Side-chain substitutions in a minibinder against a DUF3052 protein

The target is a DUF3052 domain-containing protein from Actinomycetes, possibly just one domain of it. The site is a stretch of beta strands flanked by helices and loops, where hydrophobic side chains lie among arginines and lysines.

Target sequence: MTDTDARARKLQLKPGSTLWIWPVGTATEHLAVSGFEGTDIDEADVAIIFAANQAEVDEVLAEHGDALAKTRVVWIVYAKGNKTDMNRDTLWVQLAEHGFKAVSQVSYSTTLSALRVRLLKDSERAPA

Starting binder, 70 residues: QNFTAEELLALFRANEGKALSPAQRFNLMIALEQNAKDFTLAERRALRVEFKKVAPGYSDEDLAFLEEPQ

Predicted complex (target, then binder):
Amino acid sequence: MTDTDARARKLQLKPGSTLWIWPVGTATEHLAVSGFEGTDIDEADVAIIFAANQAEVDEVLAEHGDALAKTRVVWIVYAKGNKTDMNRDTLWVQLAEHGFKAVSQVSYSTTLSALRVRLLKDSERAPA
Amino acid sequence: QNFTAEELLALFRANEGKALSPAQRFNLMIALEQNAKDFTLAERRALRVEFKKVAPGYSDEDLAFLEEPQ
Repeated sequence: MTDTDARARKLQLKPGSTLWIWPVGTATEHLAVSGFEGTDIDEADVAIIFAANQAEVDEVLAEHGDALAKTRVVWIVYAKGNKTDMNRDTLWVQLAEHGFKAVSQVSYSTTLSALRVRLLKDSERAPA
Repeated sequence: QNFTAEELLALFRANEGKALSPAQRFNLMIALEQNAKDFTLAERRALRVEFKKVAPGYSDEDLAFLEEPQ
């Protein structure tokens, strides 16, 4: 098993999985998986979001949130080491504001974490 | 952080019955998911049982990665 295959498994990519990668034009050195076809978000099995800052997380969830809510696996990839305005604590709060929840995390690379996110369930929402 | 399956089982069992915060449950999930690739199916199934006792808000879909082949 190659390093690329191991990373694909870590990100829950299956044989035949399709990918949606945001933003368009993400540099290839961040793209640690190969052999999977890119598709529109509405047809993607796995979404990988490379967010540089809080504003980009707001942007992608505002524009694509409804489609991402239906996507089997969604990863927000962000820089380790508190080098941006984001970390797990800020993302925890920010995601909830969009109706999403961080459910887990894996190491994407030596410098990047991948946060697995999904839509909040009704049972997880704060009482009105 | 690297955990063996035995270490994670012990960690989950040590937290059984405690009122863990959502953030604490999330940290346990990270420890589980990050290390699961190194565990056997039998180990992953045992871990799933013990994890659900300490983090009952996680669904079967959230834990589906534990059923994937190595």

The structures and outcomes here are all computed, with no affinity measurements behind them. Each mutant is built on the current lead, the best design up to that point, and ranked against it. Substitutions are always in the binder.

The first mutant is E33D. In binder helix 2, E33 hydrogen-bonds to target Q12 and S104, rests against S104 and V106, and forms a salt bridge with R116. As for the result, predicted binding suffers badly. No reliable bound arrangement emerges. Aspartate keeps the charge but is one methylene shorter, so it probably cannot reach the same partners.

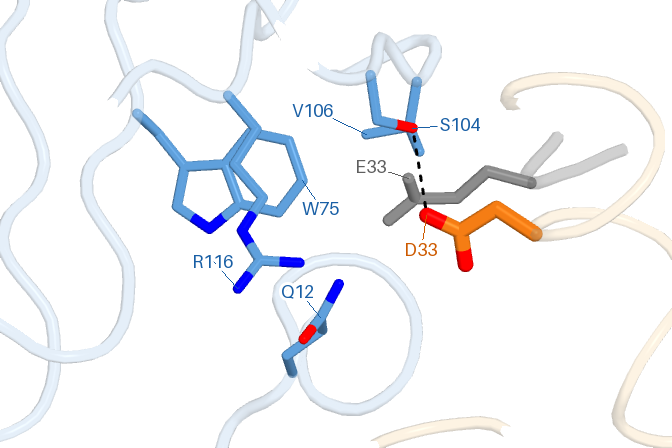
E33D beside target Q12, S104, V106 and R116, with the old side chain gray, the new one orange and target residues blue. Here and below, any dashes link polar atoms that lie close in one sampled model; the text counts only contacts that most of the models share.

F65T replaces a helix 4 ring that lies against target Q12. With F65T in place, predicted binding falls sharply. The binder cannot be placed with confidence, perhaps because a small, branched threonine covers much less surface than the ring.

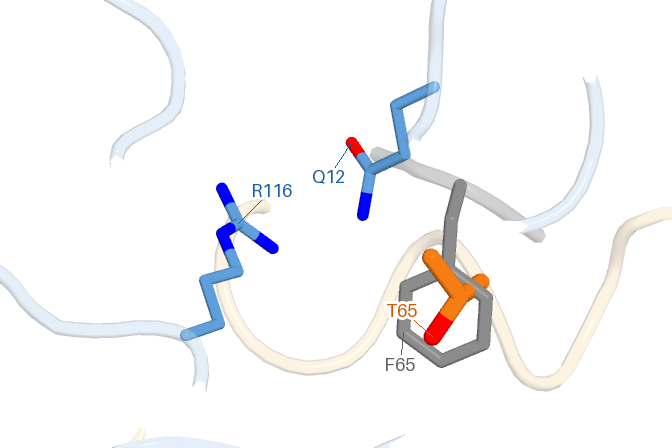
F65T near target Q12 and R116.

Y58I changes a loop tyrosine that leans on target V103 and hydrogen-bonds to its backbone. With isoleucine there, the target is predicted to be engaged far worse than by the current lead. The docking is uncertain, but isoleucine has neither the ring nor the hydroxyl, and either loss could matter.

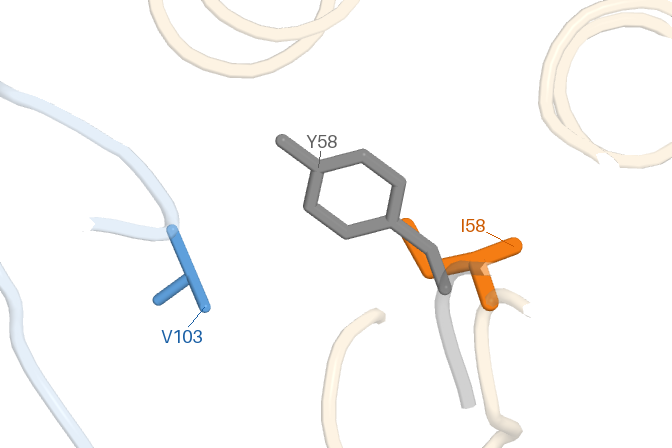
Y58I, laid onto the earlier design's pose, beside target V103.

D62A removes a helix 4 carboxylate. D62 sits against target R118 and forms a salt bridge with it, while its backbone hydrogen-bonds to target R116. Computed binding by this mutant trails the current lead by a wide margin. No dependable complex results. Alanine can still offer a backbone hydrogen bond, so the missing charge pair is the likelier cause.

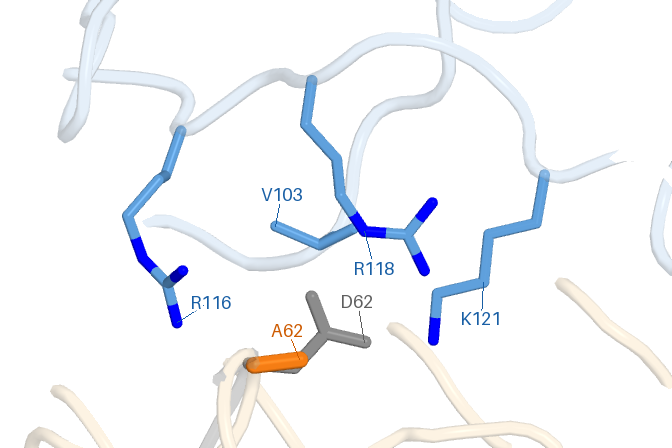
D62A, overlaid on the earlier pose, with target R116, R118 and K121.

Y58F takes only the hydroxyl from the tyrosine that contacts target V103 and its backbone. Introduced into this binder, it is a large setback for predicted binding. Even with the ring retained, the placement is doubtful, which suggests that the hydroxyl's hydrogen bond helps locate this loop.

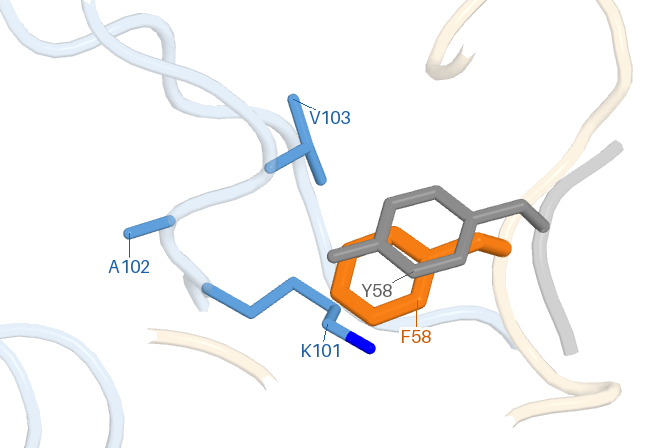
Y58F near target K101, A102 and V103.

A23M lengthens a helix 2 residue that only grazes target W92. With this substitution, modelled binding improves. Methionine now lies against W92, and its flexible, nonpolar chain probably covers indole surface that a methyl group cannot reach. A23M is carried forward in the current lead.

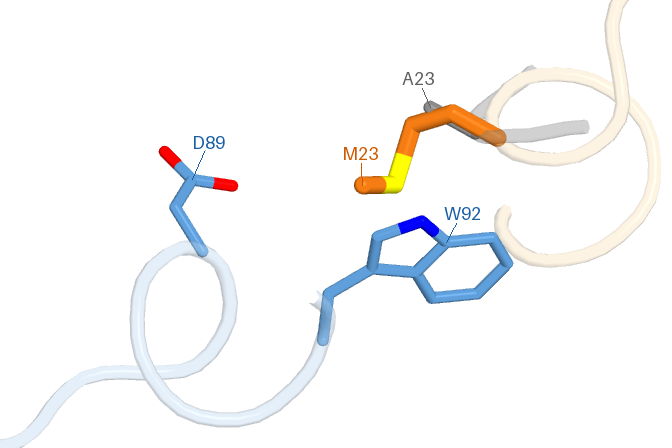
A23M beside target D89 and W92.

D62E extends the aspartate, which in this lead pairs with both R118 and K121 of the target and keeps its backbone bond to R116. With D62E in place, expected binding drops steeply. The mutant has no convincing bound position. Taken with D62A, this suggests that the site needs a negative charge held at a particular distance from the helix.

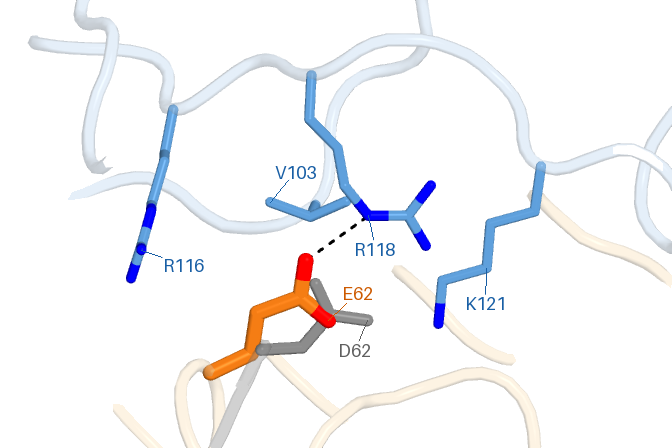
D62E among target V103, R116, R118 and K121.

Y58V puts a short, branched residue in place of the tyrosine that packs and hydrogen-bonds at target V103. With valine there, predicted engagement of the target is far poorer than with the current lead. The complex is unsettled. Like isoleucine and phenylalanine, valine lacks the hydroxyl, again pointing to that hydrogen bond.

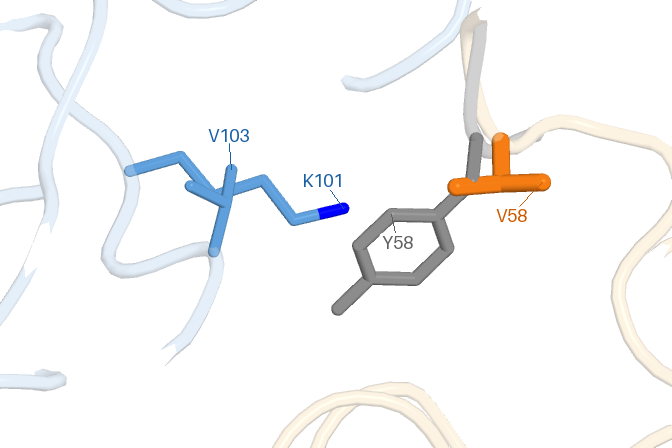
Y58V, superimposed on the earlier pose, with target K101 and V103.

I30D+S59Y changes two places at once. I30 in helix 2 touches target R88, S104 and Q105, while loop residue S59 hydrogen-bonds to target K121. Predicted binding by the pair lags far behind the current lead. There is no trustworthy geometry to inspect. Partly burying a carboxylate could be costly, as could crowding the loop with tyrosine, and the two effects cannot be separated.

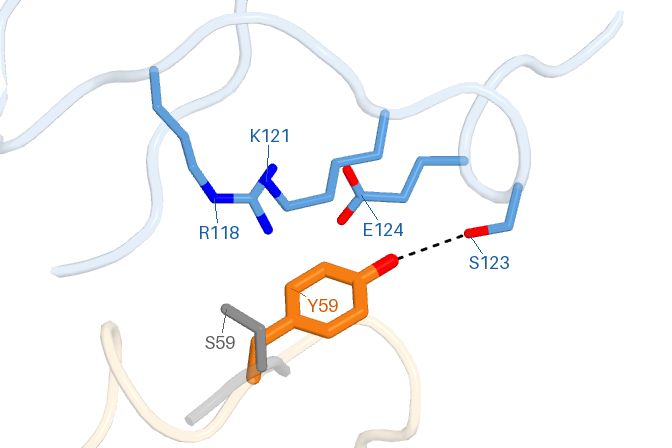
S59Y near target R118, K121, S123 and E124.

F26G deletes a helix 2 ring nestled among target R88, W92, A102, V103, S104 and L115. In this binder, it is a major setback for computed binding. No clear binding mode remains. Glycine would leave that largely nonpolar pocket empty and may also loosen the helix.

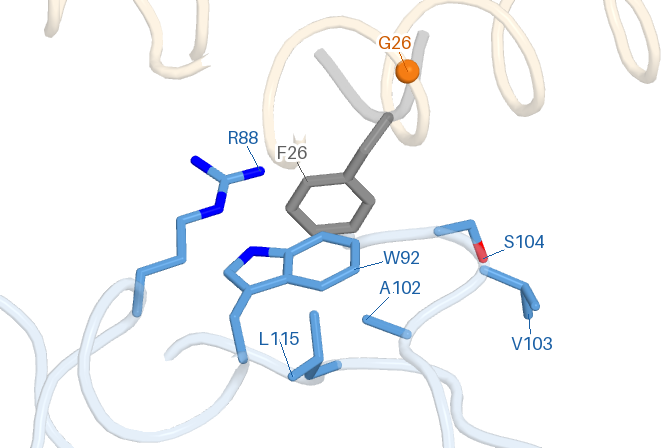
F26G with target R88, W92, A102, V103, S104 and L115.

F26V+I30H alters both that pocket-filling ring and the isoleucine that meets target R88, S104 and Q105. For this combination, predicted binding suffers heavily. The binder's position is again uncertain. Valine is plausibly too short for the pocket, but histidine may contribute to the loss too.

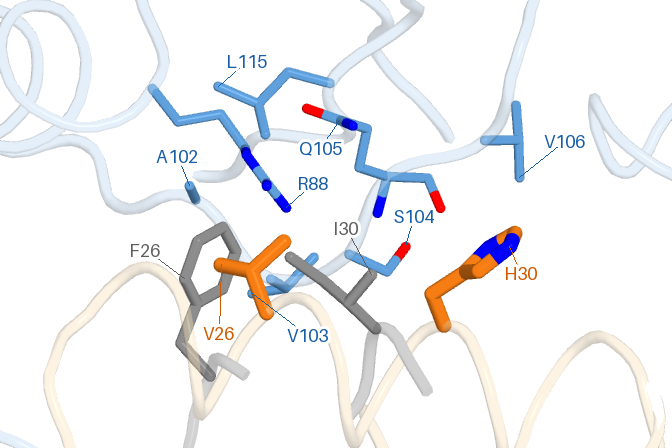
F26V+I30H near target R88, V103, S104, Q105 and L115.

F26E swaps the same ring, between target W92 and the strand residues, for an acid. With F26E in place, modelled binding falls a long way. No credible docking is obtained. Although target R88 is nearby, pairing with it probably cannot repay the loss of aromatic packing and the cost of stripping water from a carboxylate.

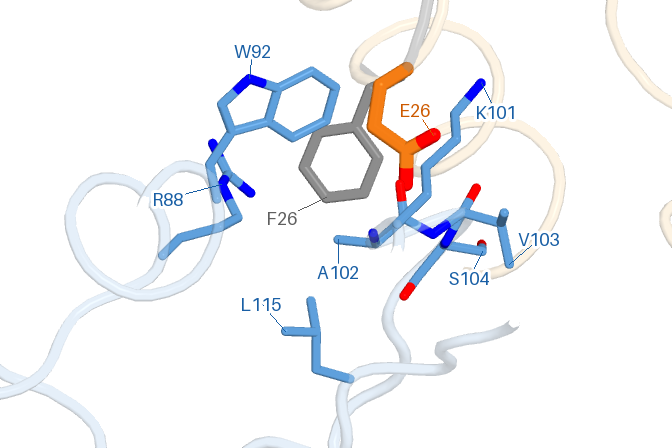
F26E, laid onto the earlier pose, among target R88, W92, V103 and L115.

I30S puts a small polar residue where isoleucine contacts target R88, S104 and Q105. With serine there, the target is predicted to be engaged far better than by the current lead. S30 still touches Q105 and now hydrogen-bonds to its backbone. Contacts also appear between binder M23 and target R88, binder F26 and target Q105, and binder Y58 and target K101. The smaller side chain may let the binder settle closer while adding a directional bond, a fit that aspartate and histidine need not share. I30S joins A23M in the current lead.

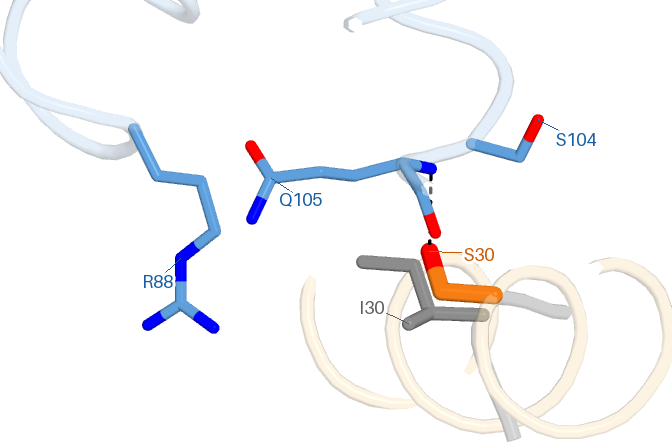
I30S beside target R88, S104 and Q105.

K37V+E68M replaces a helix 2 lysine that lies against target K10 and a loop glutamate. E68 pairs with target K14 in the starting design but has no steady partner in this lead. Predicted binding by the double mutant surpasses that of the current lead. V37 contacts target R9 as well as K10, and M68 rests on target Q12. Removing a positive charge beside basic residues may help, as may the added packing, but neither substitution can be credited alone. Both are carried forward.

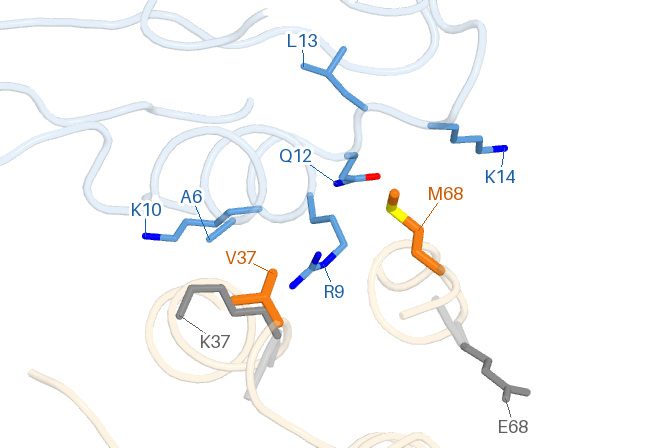
K37V+E68M near target R9, K10, Q12, L13 and K14.

F65R exchanges the ring against target Q12 for a long, positively charged side chain. Introduced here, it is a large setback for expected binding. R65 still touches Q12, but binder E33 loses its packing with target V106, and binder Y58 no longer meets target K101. Together with F65T, this suggests that a broad nonpolar face matters here, and the nearby basic residues of the target may also repel arginine.

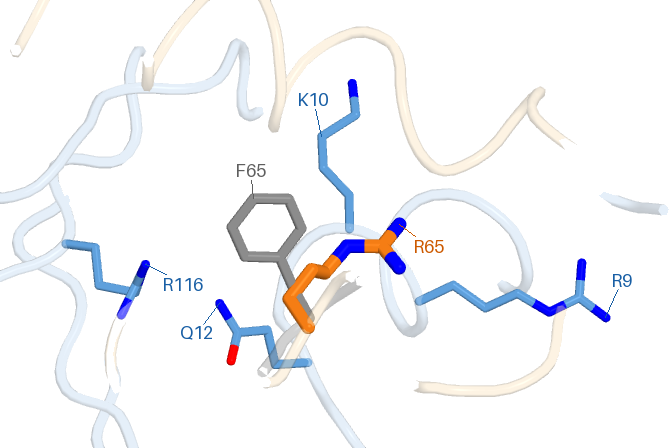
F65R with target R9, K10, Q12 and R116.

E33R reverses the charge of the glutamate that hydrogen-bonds to target Q12 and S104, touches V106 and R116, and forms a salt bridge with R116. In this case, predicted binding suffers. R33 keeps both hydrogen-bond partners and packs against target W75, V106 and R116, but it puts like charges close together, and binder D62 loses its backbone bond to R116. Repulsion probably outweighs the extra packing. Aspartate offers the charge and arginine the reach, whereas glutamate appears to supply both.

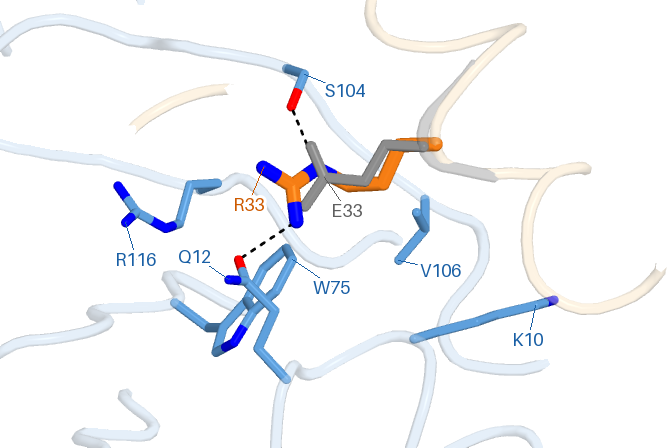
E33R near target Q12, W75, S104, V106 and R116.

F26E is now made in the updated lead, where the ring touches target Q105 as well as its earlier pocket partners. With F26E in place, computed binding again falls steeply. The mutant cannot be docked reliably, so the gains elsewhere apparently do not make up for trading this ring for a charge.

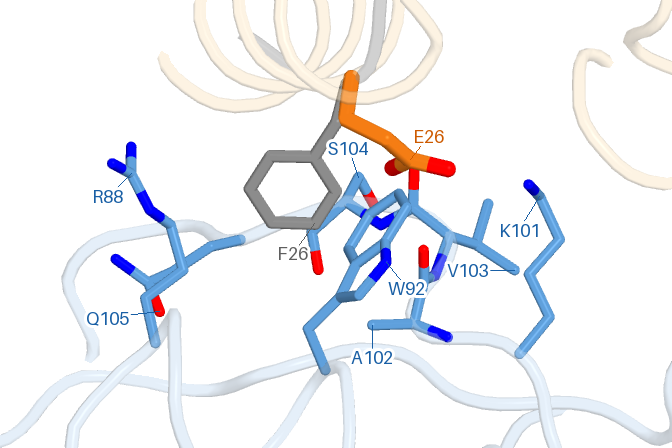
F26E, overlaid on the earlier pose, with target R88, W92, V103, S104 and Q105.

The best design of the series is A23M+I30S+K37V+E68M. It has a confidently modelled interface and is predicted to bind far better than the start.

Its sequence: QNFTAEELLALFRANEGKALSPMQRFNLMSALEQNAVDFTLAERRALRVEFKKVAPGYSDEDLAFLEMPQ

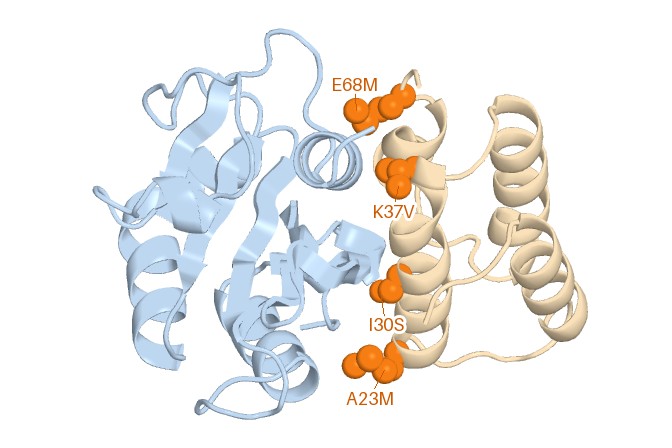
The whole final complex, with the target pale blue, the binder pale orange and side chains that differ from the start as orange spheres.

For this target, the predictions favor a helix that sets phenylalanine 26 into the pocket between target W92 and the strands, with a longer nonpolar residue such as methionine 23 covering W92. Along that helix they favor a small hydrogen-bonding serine at 30, facing the backbone of target Q105, and glutamate at 33, reaching target Q12, S104 and R116. Beyond it, they favor tyrosine 58 with its hydroxyl for the target's V103 backbone, aspartate 62 for target R118 and K121, and phenylalanine 65 against target Q12. Valine 37 and methionine 68 are supported only as a pair.

The predictions argue against shrinking or charging the phenylalanines, removing the tyrosine hydroxyl, and bringing positive charge near target R116. They also disfavor exchanging aspartate and glutamate at binder positions 33 and 62, where side-chain length appears to matter along with charge.